# Substitutions in a nanobody against a DUF4268 protein

The target is a DUF4268 domain-containing protein from Gammaproteobacteria.

Target sequence: MRVEIYIDCGDKLKNEQLFDRVFSEKNKIQTQIAQDLRWERLDNRRACRVAVYRDGDIDAETEILNEIRQWTIQWLLKFKEVFPPFIQRALL

Starting nanobody, numbered sequentially along its chain: EVQLVESGGGLVQAGGSLRLSCVASGITIYYNILAWYRQPPGNERDWVATIHLGETSSADSVKGRFTVSRDNAKNTLYLQMNSLEPEDTATYYCWDGIRRIWGQGTLVTVSS

Backbone model:
């Protein structure tokens, strides 16, 4: 189970350049989001990914599914709040 | 009124351990994103560790040495700090990421 930013501009070299620029601000981003992110360059694929993971299964008990849903919504909102300025600067 | 109150700071020698507490009032902490931050003298506030719905994470600089936990019955967040180094000297803050509320801080000084 994960919440992610998926970097795919259609070109592997451009995706890796964008990823590397955003990664250079890793400490600032992790401080604003309050989370240790997984920075996955994915060298054997065209796209790159930055994600947060948790244990979870869609077949879990109702209470666990509610926790996974709350976790997903809350981290998705944090990603949307924190990442856009960093990505915009990296695209310039 | 929602309040977060840190305690447990003090002077400790390098290699030592310390346990910080953050007591929350006016909220139930289980569903919150709760975190510890620290502000070293003359520097900006840095993220240390987070607990949310039983999941924890920590900054690379403290991973393996610091452990965040909570006691829901006491409405209290903890930070267990082991193998302390002088670089860990800072004011430590408790933070509620949903309501964006900070505690007042507790000072930790690590002497060499």
């Amino acid at each position: 189970m994960r919440v992610e930013i998926y970097i795919d501009c259609g070109d592997k070299l451009k995706n890796e350049q964008l990823f590397d620029r955003v990664f250079s601000e890793k400490n600032k981003i992790q401080t604003q989001i309050a989370q240790d992110l997984r920075w996955e360059r994915l060298d054997n694929r065209r796209a790159c990914r930055v994600a947060v993971y948790r244990d979870g299964d869609i077949d879990a008990e109702t209470e666990i599914l509610n926790e996974i849903r709350q976790w997903t919504i809350q981290w998705l909102l944090k990603f949307k709040e924190v990442f856009p300025p960093f990505i915009q600067r990296a695209l310039l | 009124e929602v309040q977060l109150v840190e305690s447990g700071g003090g002077l400790v020698q390098a290699g030592g351990s310390l346990r910080l507490s953050c007591v929350a009032s006016g909220i139930t902490i289980y569903y919150n994103i709760l975190a510890w931050y620290r502000q070293p003298p003359g520097n900006e506030r840095d993220w240390v560790a987070t607990i949310h719905l039983g999941e924890t994470s920590s900054a690379d600089s403290v991973k393996g040495r610091f452990t965040v936990s909570r006691d829901n019955a006491k409405n209290t967040l903890y930070l267990q700090m082991n193998s302390l180094e002088p670089e860990d000297t800072a004011t430590y803050y408790c933070w509620d990421g949903i309501r964006r509320i900070w505690g007042q801080g507790t000072l930790v000084t690590v002497s060499s």

Every structure and every effect on binding described here is a computed prediction, not a measurement.

## Candidate 1: S58Y

If S58Y is introduced into the binder, predicted binding stays about the same. Serine and tyrosine at this CDR2 position both only graze target D36, so the ring adds little. Binder D60 also loses its salt bridge to target K26. The starting design remains the current lead.

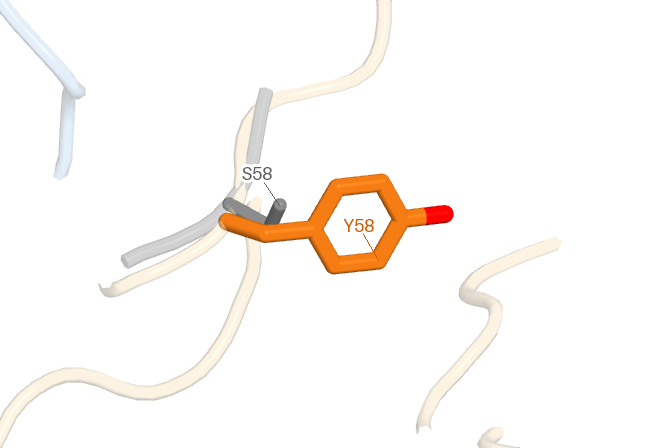
S58Y, with the old side chain gray and the new one orange; target residues, blue in other close-ups, are too distant to draw. The close-ups each come from a single predicted structure, whose polar contacts are dashed; the description keeps to bonds found in a majority of the models.

## Candidate 2: L53Y

Consider L53Y, which is predicted to improve binding. The CDR2 leucine lies against E67 and W71 on a target helix, and tyrosine keeps both partners. Its broader ring may cover that surface more fully. This candidate becomes the current lead.

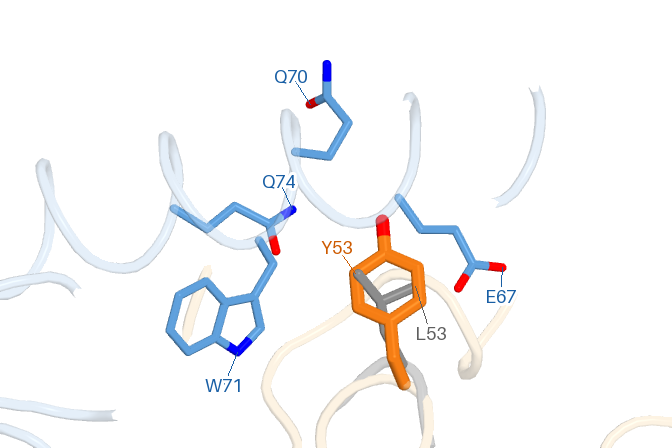
L53Y with target E67, Q70, W71 and Q74.

## Candidate 3: Y30E

The predicted affinity conferred by Y30E trails that of the current lead. In CDR1, Y30 rests against target E67 and hydrogen-bonds to it, whereas glutamate finds no lasting contact. Its negative charge is probably also a poor match for E67. Tyrosine stays.

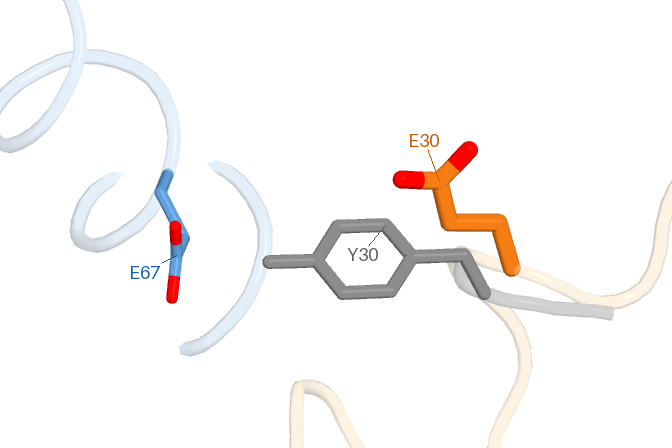
Y30E with target E67.

## Candidate 4: T50M

Think of T50M as a large downgrade to modelled binding. Binder T50, in CDR2, hydrogen-bonds to the backbone of A34 in a target loop. Methionine trades this bond for contact with target W75, and its long side chain may fit the space poorly. A new hydrogen bond from binder S57 to the target D36 backbone does not compensate, and T50 is kept.

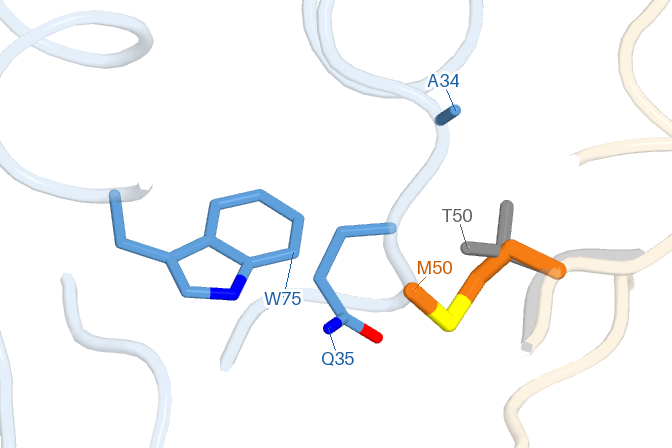
T50M with target A34, Q35 and W75.

## Candidate 5: S58Y and R100K

Should S58Y and R100K be adopted, the target is expected to be held about equally tightly. Binder position 58 still only brushes target D36. In CDR3, lysine preserves arginine's positive charge and its salt bridge to target E81. Neither substitution is carried forward.

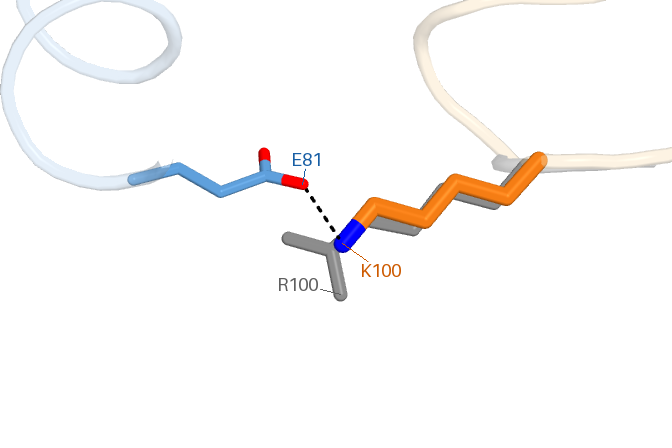
R100K with target E81.

## Candidate 6: H52K

For the H52K variant, the computed strength of binding shrinks sharply. Binder H52, in CDR2, sits against target W71 and Q74 and hydrogen-bonds to Q74 and W75. The variant cannot be placed reliably on the target, so its contacts are unknown. A flexible, charged chain plausibly makes a poor replacement for a ring beside two tryptophans. The current lead stands.

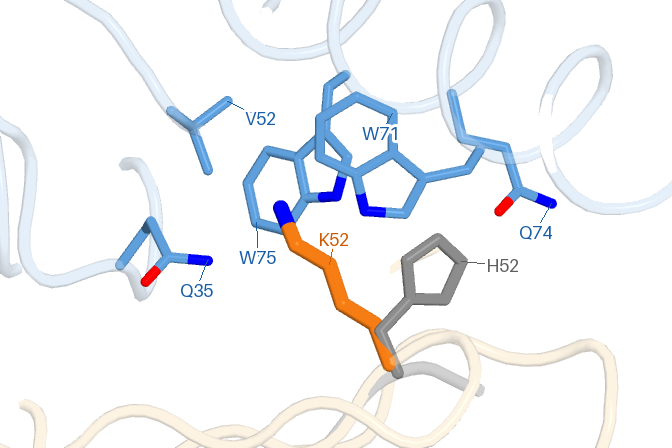
H52K laid onto the earlier design's pose, with target Q35, V52, W71, Q74 and W75.

## Candidate 7: H52F

If H52F is introduced, binding is predicted to improve. Phenylalanine gives up histidine's hydrogen bonds but packs against target Q70, W71, Q74 and W75, suggesting that aromatic packing matters more here than polar bonding.

Its neighbours adjust too. Binder T50 now touches target W75, binder Y53 shifts from target W71 to Q70, and binder E55 exchanges an unfavorable closeness to target D55 for a salt bridge with target R54. H52F joins L53Y in the current lead.

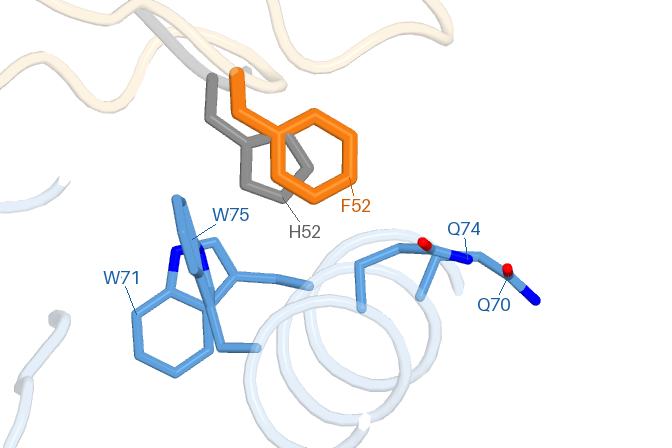
H52F with target Q70, W71, Q74 and W75.

## Candidate 8: I33S

Consider I33S, which greatly worsens predicted binding. The CDR1 isoleucine presents a nonpolar surface to target W75, while serine instead hydrogen-bonds to target K78. Binder T50, F52 and W95 also lose their packing against target W75, Q70 and A34, respectively. I33 therefore appears to support a wider cluster, and it is retained.

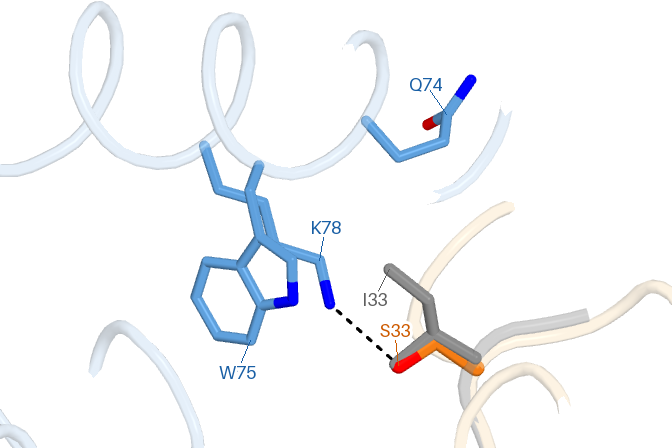
I33S with target Q74, W75 and K78.

## Candidate 9: N32E and E55Q

The computed affinity conferred by N32E with E55Q exceeds that of the current lead. Position 32 in CDR1 has no persistent target contact before or after. In CDR2, glutamine loses the salt bridge that E55 makes with target R54, but stays against that residue and also reaches target W71. This extra packing may help, although neither substitution is tested alone. Both enter the current lead.

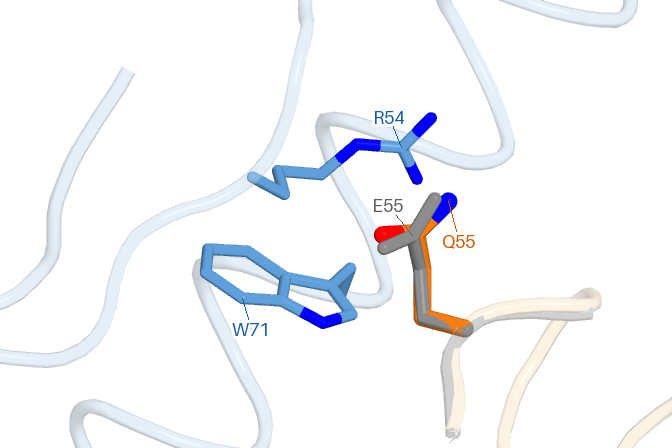
E55Q with target R54 and W71.

## Candidate 10: G97Q and R100K

Think of G97Q with R100K as roughly neutral for predicted binding. In CDR3, the backbone hydrogen bond from G97 to target K78 gives way to packing by glutamine. R100 forms a salt bridge with target E81 but lies near the like-charged K78; K100 merely skims E81. Binder F52 and W95 lose their packing against target W75 and A34, respectively. Gains and losses may cancel, and the pair is set aside.

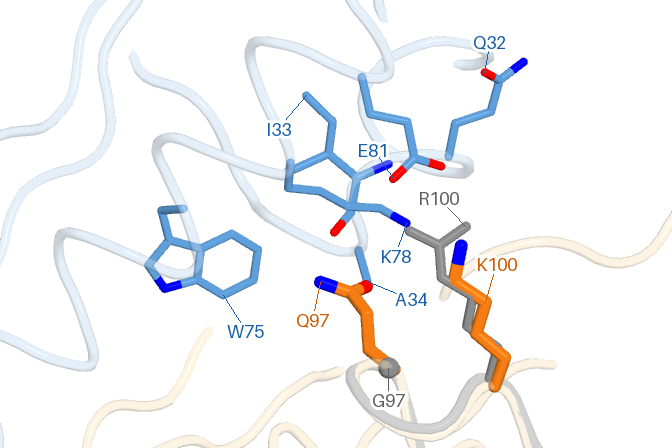
G97Q and R100K with target Q32, I33, A34, W75, K78 and E81.

## Candidate 11: T50A

Should T50A be adopted, the target is expected to be held far more weakly. Alanine loses both threonine's hydrogen bond to target A34 and its packing against W75, hardly reaching A34 at all. Binder I33 also loses contact with target Q74, and binder F52 with target Q70. Alanine seems too small to fill the site, so T50 stays.

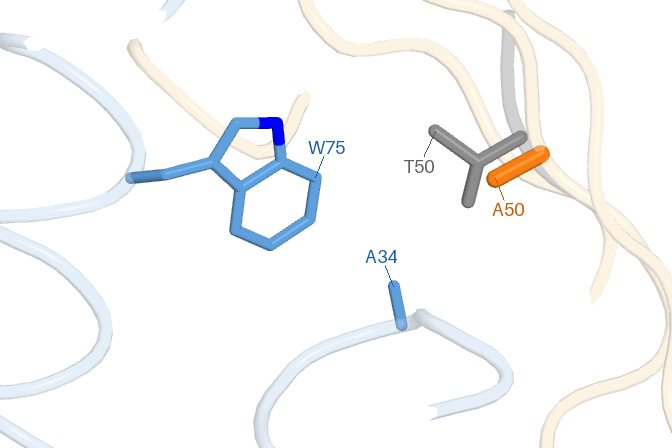
T50A with target A34 and W75.

## Candidate 12: T56K

For the T56K variant, the modelled strength of binding persists at about the same level. Neither residue at this CDR2 position engages the target consistently, which probably explains why the added charge matters little. The current lead is unchanged.

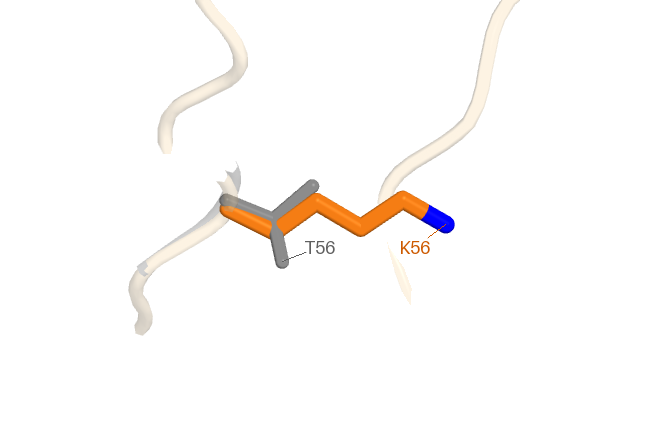
T56K, with no target residue near enough to draw.

## Candidate 13: T50R

If T50R is introduced, predicted binding weakens severely. No dependable bound arrangement emerges, so there are no new contacts to interpret. Arginine is long and charged, and probably cannot fit where threonine meets target A34 and W75. It is not adopted.

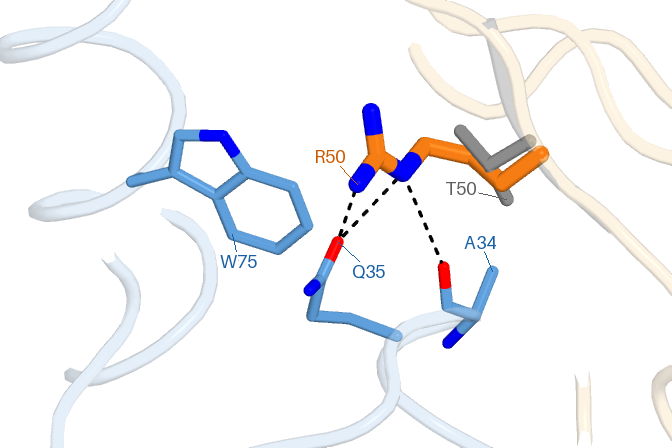
T50R with target A34, Q35 and W75.

## Candidate 14: T50V

Consider T50V, which leaves predicted binding about where it is. Valine cannot make threonine's side-chain hydrogen bond, but has nearly the same branched shape and nestles against target A34 and W75. Binder S57 gains a hydrogen bond to the target D36 backbone, as it does with T50M.

Since alanine, methionine and arginine all fare far worse, size and shape appear to matter more at position 50 than the hydroxyl group. The current lead keeps threonine.

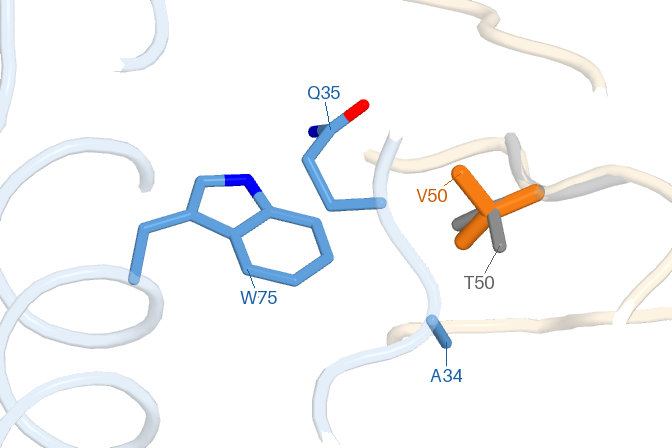
T50V with target A34, Q35 and W75.

## Candidate 15: G97Q and R100N

The expected affinity conferred by G97Q with R100N trails that of the current lead. Packing by binder Q97 again replaces the backbone hydrogen bond to target K78, and binder W95 again loses target A34. Asparagine at position 100 forfeits the salt bridge to target E81 and finds no stable partner.

This candidate differs from candidate 10 only in having asparagine rather than lysine. A long, positive side chain near E81 thus seems useful even when direct contact is slight. Neither substitution is kept.

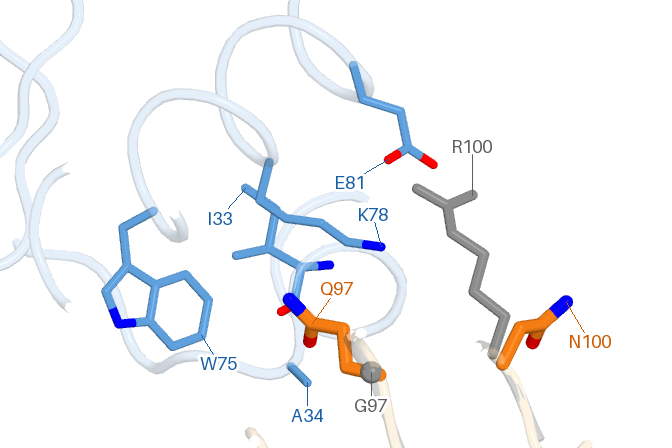
G97Q and R100N with target I33, A34, W75, K78 and E81.

## Candidate 16: S58D

Think of S58D as an essentially neutral substitution for computed binding. Like serine, aspartate makes only glancing contact with target D36, perhaps too little for their like charges to matter. Serine stays.

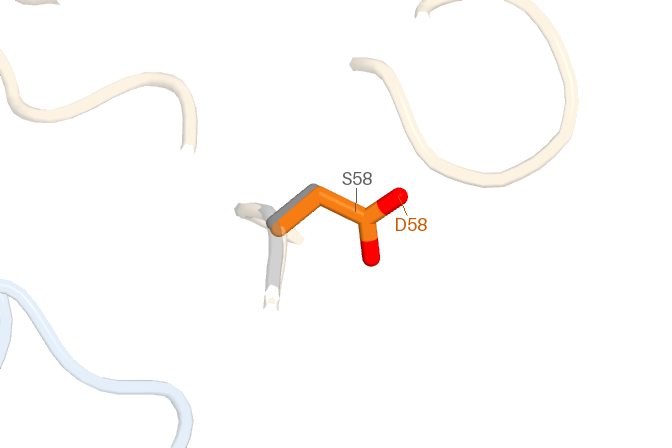
S58D, with no target residue near enough to draw.

## The resulting design: N32E, H52F, L53Y and E55Q

The best design overall is candidate 9, which carries these four substitutions. It is predicted to bind far better than the starting nanobody, with moderate confidence in the modelled interface.

Final sequence: EVQLVESGGGLVQAGGSLRLSCVASGITIYYEILAWYRQPPGNERDWVATIFYGQTSSADSVKGRFTVSRDNAKNTLYLQMNSLEPEDTATYYCWDGIRRIWGQGTLVTVSS

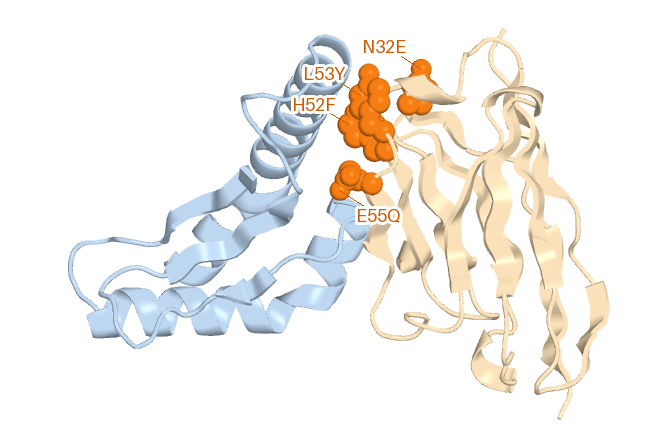
The whole final complex, with the target pale blue, the binder pale orange and the side chains that differ from the start as orange spheres.

The predictions favor a binder that packs closely along the target helix from E67 to W75 and against the loop at A34. On the binder, this means phenylalanine at 52, tyrosine at 53 and 30, a nonpolar residue such as isoleucine at 33, and a compact, branched threonine or valine at 50. They also favor arginine or lysine at 100, near target E81, and binder E32 and Q55 as a pair. Framework residues Y37 and W47 cover the target around T31 and A34, but their importance is untested. Binder positions 56 and 58 tolerate the substitutions tried without benefiting.

The changes to avoid in the binder, according to these predictions, are shrinking or lengthening the side chain at 50, placing lysine at 52 or serine at 33, and, less severely, putting glutamate at 30 or removing the positive charge at 100 alongside G97Q.